An antibody Fv against a helix-turn-helix protein from Chroococcales

The target is a helix-turn-helix domain-containing protein from Chroococcales: MPKSLTTSEPNILRPEDFDPPLKRKEPSLPGYWTLKEIATELNISFRRVGYDITGYPQKNIEPSLKAFKVGPIFLVSDENALEYIKRYRERKKS

The starting binder is an antibody Fv: VH: EVQLQQSGPELVKPGASVKMSCKASGYTFTDKFMHWVKQKPGQGLEWIGYIFPKTGDTKYNEKFKGKATLTSDKSSSTAYMELSSLTSEDSAVYYCARGIPMDYWGQGTLVTVSA VL: DIVMTQSPATLSVTPGDRVSLSCRASQSVGKYLHWYRQKSHESPRLLIKYASELESGIPSRFSGSGSGSDFTLSINSVEPEDVGVYYCQNTYTQVITFGSGTKLEIK

The two are predicted to dock like this:
Amino acid sequence: MPKSLTTSEPNILRPEDFDPPLKRKEPSLPGYWTLKEIATELNISFRRVGYDITGYPQKNIEPSLKAFKVGPIFLVSDENALEYIKRYRERKKS
Amino acid sequence: EVQLQQSGPELVKPGASVKMSCKASGYTFTDKFMHWVKQKPGQGLEWIGYIFPKTGDTKYNEKFKGKATLTSDKSSSTAYMELSSLTSEDSAVYYCARGIPMDYWGQGTLVTVSA
Amino acid sequence: DIVMTQSPATLSVTPGDRVSLSCRASQSVGKYLHWYRQKSHESPRLLIKYASELESGIPSRFSGSGSGSDFTLSINSVEPEDVGVYYCQNTYTQVITFGSGTKLEIK
């Protein structure tokens, strides 16, 4: 099967695509994830999530998570948050 | 289309210094680390260090501290490496490479130290 | 520094062969292990990232496996264009290190 999704539509992750299931039941802001919500899904500190937004050169962490700053908080789009959670889970498996 | 264009070959005398450049295009220069990698003829790859253009932070392989100096210019999207006190051991191809892991590489800059 | 040991040093094969290249880390690097191919007179090219993720634009005959300290790059049917030197790379530790390389040749 050269492409299991044979359409021109992008491969967009949905909450139901996750195994184990996502913990978040209701978004704080529809369409977005907060750093705290993401951190909870991954069982890490929100500071650690923040390093993936800004980078942390001392630890070889390059920015990998696009976020929008609205006043004092960061919001991450559903698409970017779900991709980040998926990749983080995959890269932490042993 | 991401591109990293390195400066041309250098033929230099022992004891001199050389500064080479790596001009980036096709992406946001300040979002990615820029690495430098050494390869002597017929040999493997050796990591020199990186710079994070957003902050100017650098990290060096201890072997290259005092030998290599990494800088960047955000306005021109260009990373630089200066090698000092050149010896024949510094004759090599030097690559710039973007990101971690290094998903795009420059074409390399050949440095030949006449001995 | 973590030492990355690749074996074999040289591998001579016939087109169509399935091959496996080994990379062993002196300490666990989790999945922070990446593979590159360098063709003669060219820059290295990223093939596999995070042990098993195929880089965009790389043919599906390439695959990677392993975690921790033992890693394998597989080519399920070698083509003549696959000739070159293959390097593994650790990015887990403070010092980024490459393996010594495996040279792949066609008989």

Binder residues carry H: for the heavy chain or L: for the light chain and are numbered sequentially along each, not by an antibody scheme. Target residues have no prefix.

The site has two parts. A loop containing P57, Q58, N60, I61, E62 and P63, next to helical T54, faces mainly the heavy chain. Helical E90, R91 and K92, followed by the tail residues K93 and S94, face the light chain. All structures and effects on binding described here are computed predictions, not laboratory measurements.

Round 1 makes the swap H:F33->Y in CDR-H1, where the phenylalanine lies against P57, N60, I61 and E62 and its backbone hydrogen-bonds to E62. The swap likely disfavors complex formation strongly, and the starting Fv remains the working design. No reliable bound structure emerges. Tyrosine adds only a hydroxyl, which suggests that this spot lacks room or a partner for a polar group.

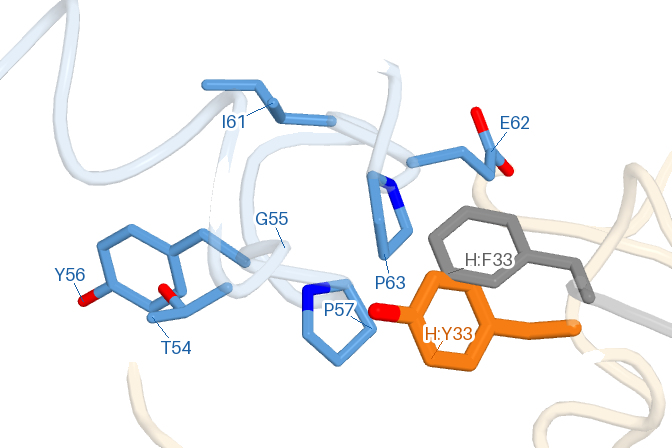
H:F33->Y near P57, I61, E62 and P63, with the old side chain gray, the new one orange and target residues blue. Dashes in these pictures mark polar contacts in a single prediction; only those that persist from model to model count as bonds in the text.

Round 2 combines H:D31->R, H:D57->K, L:Y50->W and L:E53->M. H:D31 grazes E62 and P63, H:D57 rests on P57, and L:Y50 rests on R91. L:E53 forms a salt bridge with R91 but sits near the like-charged E90. Predicted target engagement is reduced, and the swaps are dropped. The variant cannot be placed with confidence. Losing the salt bridge may contribute, but no swap is isolated.

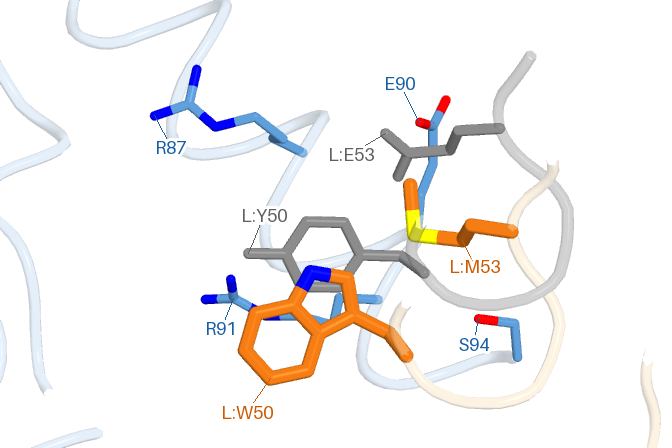
L:E53->M and L:Y50->W near R87, E90, R91 and S94.

Round 3 pairs H:D57->E, beside P57, with H:I100->K in CDR-H3. The isoleucine contacts N60 and E62 and makes a backbone hydrogen bond to E62. This variant is predicted to bind far more loosely than the working design. Its contacts are uncertain. Lysine might seem a natural partner for E62, but it may be a poor substitute for a branched, nonpolar surface.

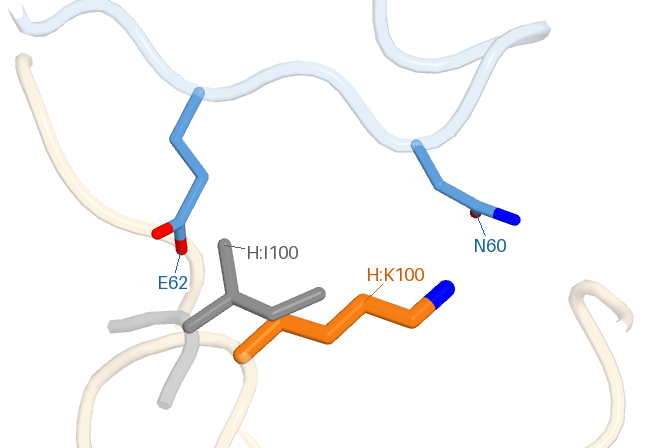
H:I100->K beside N60 and E62.

Round 4 tries H:F33->K, against the target loop, with L:K31->R, where the lysine leans on R91. Modelled recognition of the target is far poorer, so neither swap is kept. There is no dependable model of the complex. Replacing a well-packed ring with a charge is the more drastic change and the likelier cause.

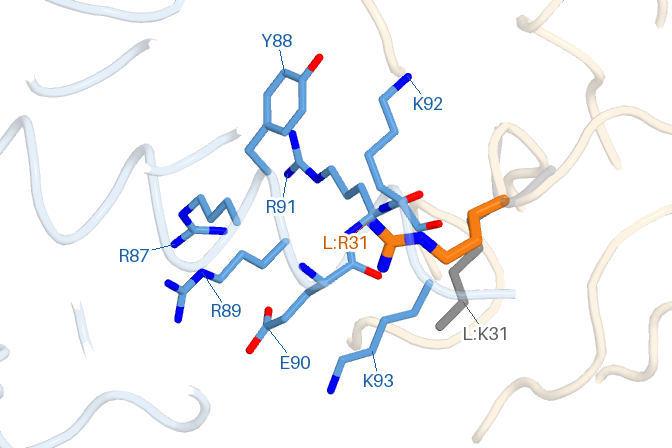
L:K31->R near E90, R91 and K92, overlaid on the working design's pose.

Round 5 makes H:K32->G, H:K54->L, L:Y50->K and L:T93->Y. H:K32 forms a salt bridge with E62, H:K54 brushes T54 and P63, L:Y50 contacts R91, and the L:T93 backbone hydrogen-bonds to N60. Predicted affinity falls sharply relative to the working design. The binding mode is unresolved. Removing a salt bridge and putting a positive charge beside R91 are both plausible costs.

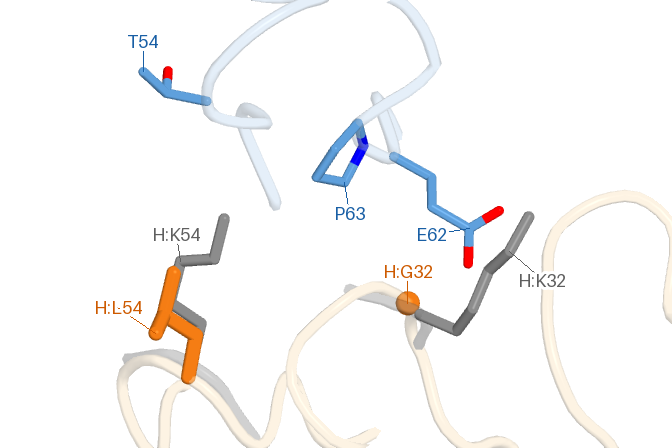
H:K54->L and H:K32->G with T54, E62 and P63, overlaid on the working design's pose.

Round 6 joins H:I100->L, at the contact with N60 and E62, to L:Y50->Q, at the contact with R91. The pair likely disfavors complex formation strongly and is discarded. No trustworthy contacts can be read. Leucine keeps the nonpolar character but moves the branch point, while glutamine gives up a flat ring suited to lying against arginine. Either could matter.

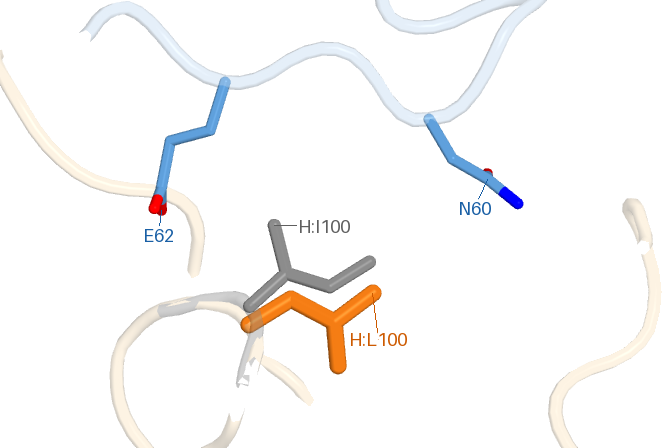
H:I100->L with N60 and E62, overlaid on the working design's pose.

Round 7 tests H:D31->S alone, at a CDR-H1 position that only skims E62 and P63. Predicted engagement is comparable to that of the working design, which stays unchanged. Serine makes the same faint contacts, so the negative charge appears dispensable at this edge.

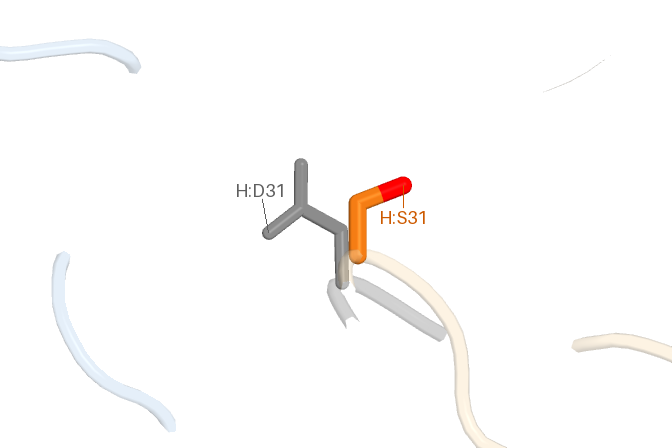
H:D31->S, with no target residue close enough to be drawn.

Round 8 makes H:F33->N, replacing the ring that meets P57, N60, I61 and E62 with a small amide. The variant is expected to bind far more loosely and is set aside. It has no well-defined placement on the target. Asparagine probably cannot supply the broad nonpolar face of the ring.

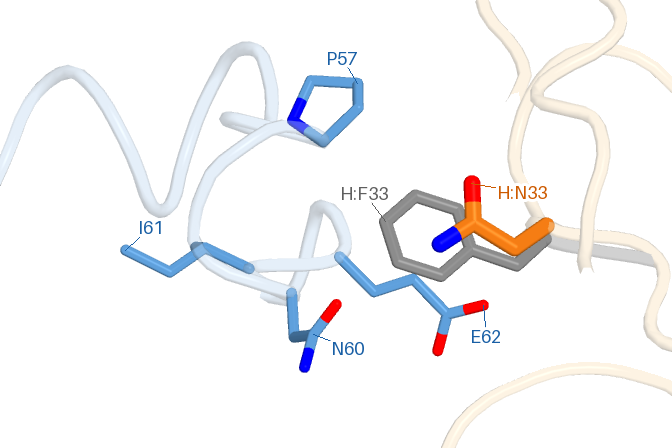
H:F33->N among P57, N60, I61 and E62, overlaid on the working design's pose.

Round 9 tries H:K54->W in CDR-H2, where lysine has only glancing contact with T54 and P63. Modelled recognition is far poorer, and the lysine stays. The new complex is uncertain, and the old contacts do not explain so large an effect. Added bulk or the loss of a positive charge could be responsible.

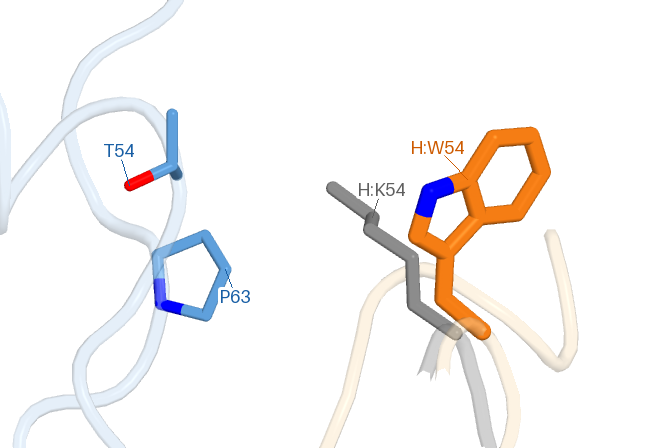
H:K54->W near T54 and P63, overlaid on the working design's pose.

Round 10 combines H:D31->F, H:G99->N, H:I100->N and L:K31->Q. H:D31 and H:G99 both graze E62, H:I100 lies against N60 and E62, and L:K31 meets R91. Predicted affinity falls steeply, and nothing is carried forward. No convincing arrangement is found. Putting amides in place of a tiny glycine and a nonpolar isoleucine may disturb CDR-H3, though the other swaps could share the blame.

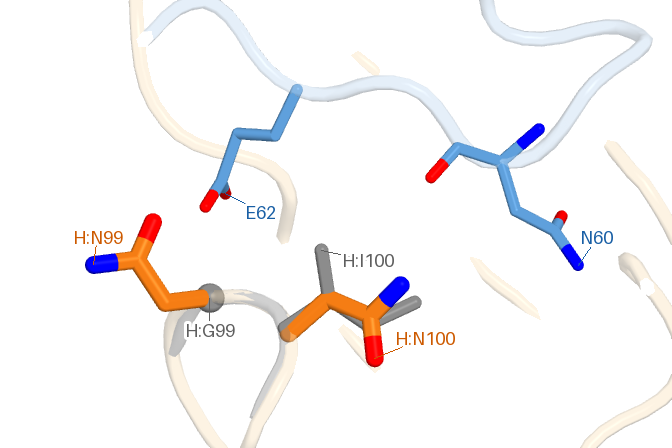
H:I100->N and H:G99->N with N60 and E62, overlaid on the working design's pose.

Round 11 makes L:I96->L in CDR-L3, where the isoleucine has no lasting contact with the target. The swap likely favors complex formation, and it enters the working design. Leucine just reaches N60. So light a touch explains little, but the different branching may improve the fit around that residue.

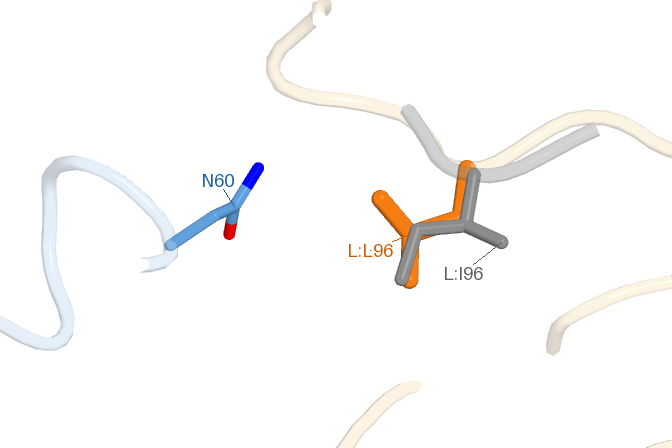
L:I96->L beside N60.

Round 12 tests L:K31->S, shortening the CDR-L1 side chain that rests on R91. Predicted engagement is comparable to that of the working design, and the swap is not adopted in this round. Serine sits against K92 and hydrogen-bonds to its backbone through both main chain and side chain, while L:Y32 gains contact with K93. The new contacts seem merely to offset the one given up.

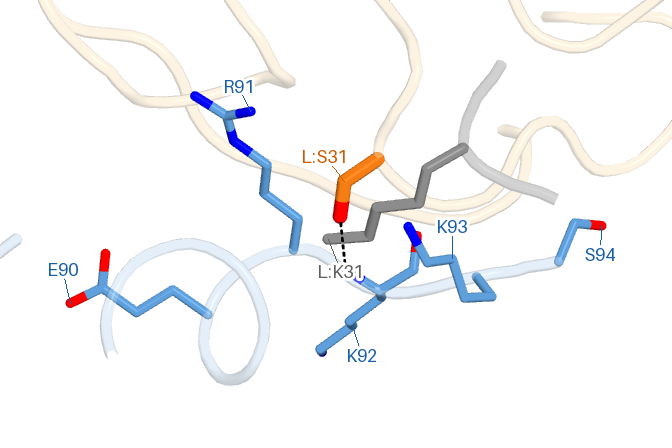
L:K31->S near R91, K92 and K93.

Round 13 pairs H:Y50->F in CDR-H2 with L:K31->S. The tyrosine hydrogen-bonds to N60 and the backbone of P57, and the lysine contacts R91. The variant is predicted to bind far more tightly and becomes the working design.

The phenylalanine lies against P57, while the serine only brushes R91 and S94. New backbone hydrogen bonds run from H:T58 to Q58 and from L:T91 to N60. Since L:K31->S alone changes little, H:Y50->F probably drives the gain, although the two may cooperate. Removing the hydroxyl may let the target loop settle against other partners, so an existing hydrogen bond is not always worth keeping.

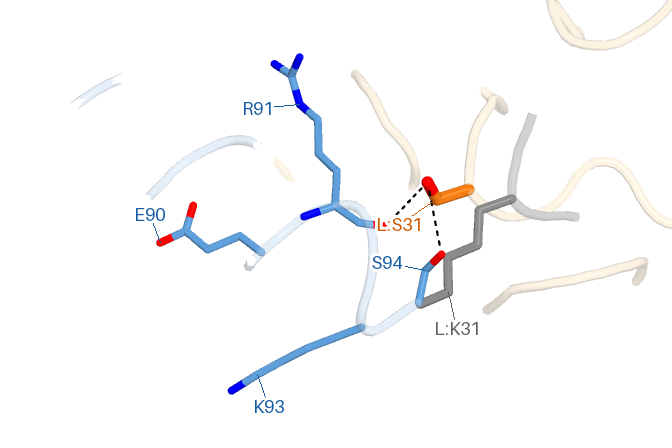
L:K31->S near E90, R91, K93 and S94.

Round 14 makes H:D31->S, H:D57->E, L:G30->D and L:S52->K. H:D31 skims E62 and P63, H:D57 rests on P57, L:G30 grazes S94, and L:S52 has no persistent contact. Modelled recognition is better, and all four swaps join the working design.

The heavy-chain positions keep their contacts, and L:D30 loses touch with S94. L:K52 comes lightly against E90 and K93, and L:E53 no longer sits close to E90. Better charge balance near E90 is a reasonable inference, but no single swap can take the credit.

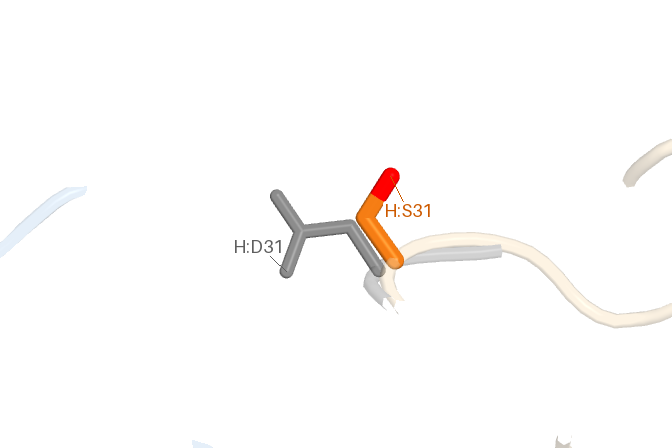
H:D31->S, with no target residue within drawing range.

Round 15 tries H:F33->H, placing a smaller, more polar ring where phenylalanine meets P57, N60, I61 and E62. Predicted affinity falls far below that of the working design. The bound geometry is unclear, but an aromatic ring alone seems insufficient here.

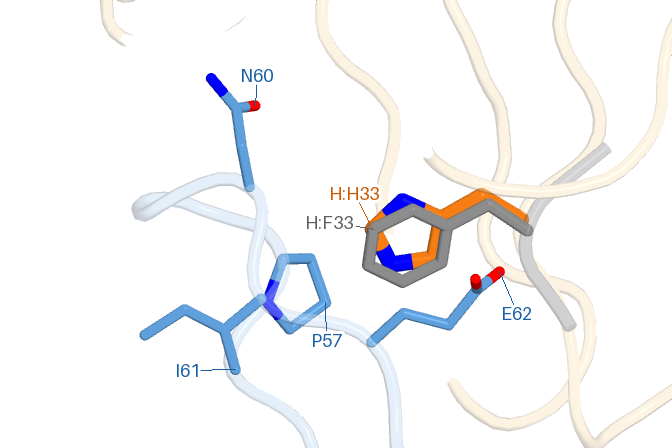
H:F33->H among P57, N60, I61 and E62.

Round 16 makes H:F33->T at the same loop contact. The swap likely disfavors complex formation strongly and is not kept. Threonine still touches P57 and E62, retains the backbone bond and adds a side-chain hydrogen bond to E62. H:K32 also gains a bond to the backbone of P63. Packing against N60 and I61 is lost, however, and the added bonds apparently cannot replace it.

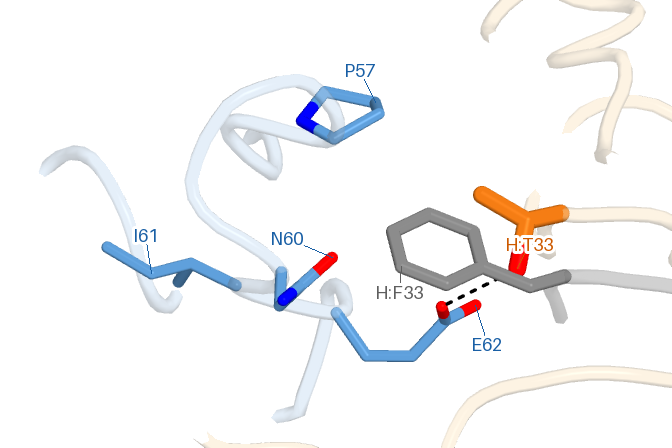
H:F33->T with P57, N60, I61 and E62.

Round 17 combines H:F33->E, H:F50->L, H:T58->W and L:Y92->R. H:F33 spans the target loop, H:F50 rests on P57, the H:T58 backbone bonds to Q58, and L:Y92 brushes N60. Predicted engagement is greatly reduced, and the working design stands. The variant has no reliable placement. Removing two rings from P57 and bringing a negative charge toward E62 are plausible causes that cannot be separated from the other changes.

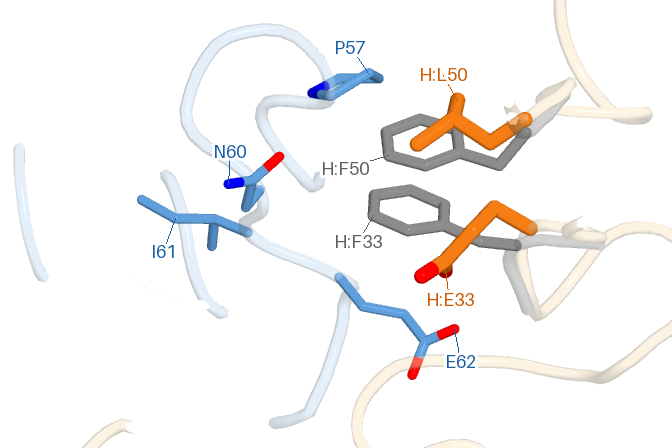
H:F33->E and H:F50->L with P57, N60, I61 and E62, overlaid on the working design's pose.

The best design overall is the one from round 14: VH: EVQLQQSGPELVKPGASVKMSCKASGYTFTSKFMHWVKQKPGQGLEWIGFIFPKTGETKYNEKFKGKATLTSDKSSSTAYMELSSLTSEDSAVYYCARGIPMDYWGQGTLVTVSA VL: DIVMTQSPATLSVTPGDRVSLSCRASQSVDSYLHWYRQKSHESPRLLIKYAKELESGIPSRFSGSGSGSDFTLSINSVEPEDVGVYYCQNTYTQVLTFGSGTKLEIK

It carries H:D31->S, H:Y50->F, H:D57->E, L:G30->D, L:K31->S, L:S52->K and L:I96->L. Its interface is modelled with confidence, and its predicted binding is far better than that of the starting Fv.

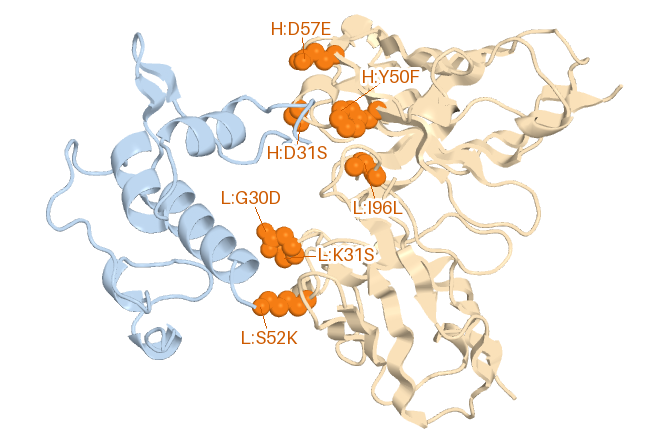
The whole final complex, with the target pale blue, the binder pale orange and side chains that differ from the start as orange spheres.

The predictions favor a binder that holds the target loop with nonpolar rings and surrounds it with polar partners. H:F33, H:F50 and H:F52 gather around P57. Phenylalanine beats every alternative tried at H:33 and appears preferable to tyrosine at H:50. E62 is held by the positive charge of H:K32 and by the backbones of H:F33 and H:I100. Q58 and N60 take hydrogen bonds from H:K59 and the backbones of H:T58, L:T91 and L:T93, with leucine favored nearby at L:96. On the helix, the favored design gives R91 an aromatic neighbor, L:Y50, and an acidic partner, L:E53.

The edge positions H:31 and L:31 accept serine. The predictions argue against polar or smaller side chains at H:33 and against tryptophan at H:54. They also suggest caution in replacing H:K32, H:I100 or L:Y50, although that evidence comes only from combined swaps.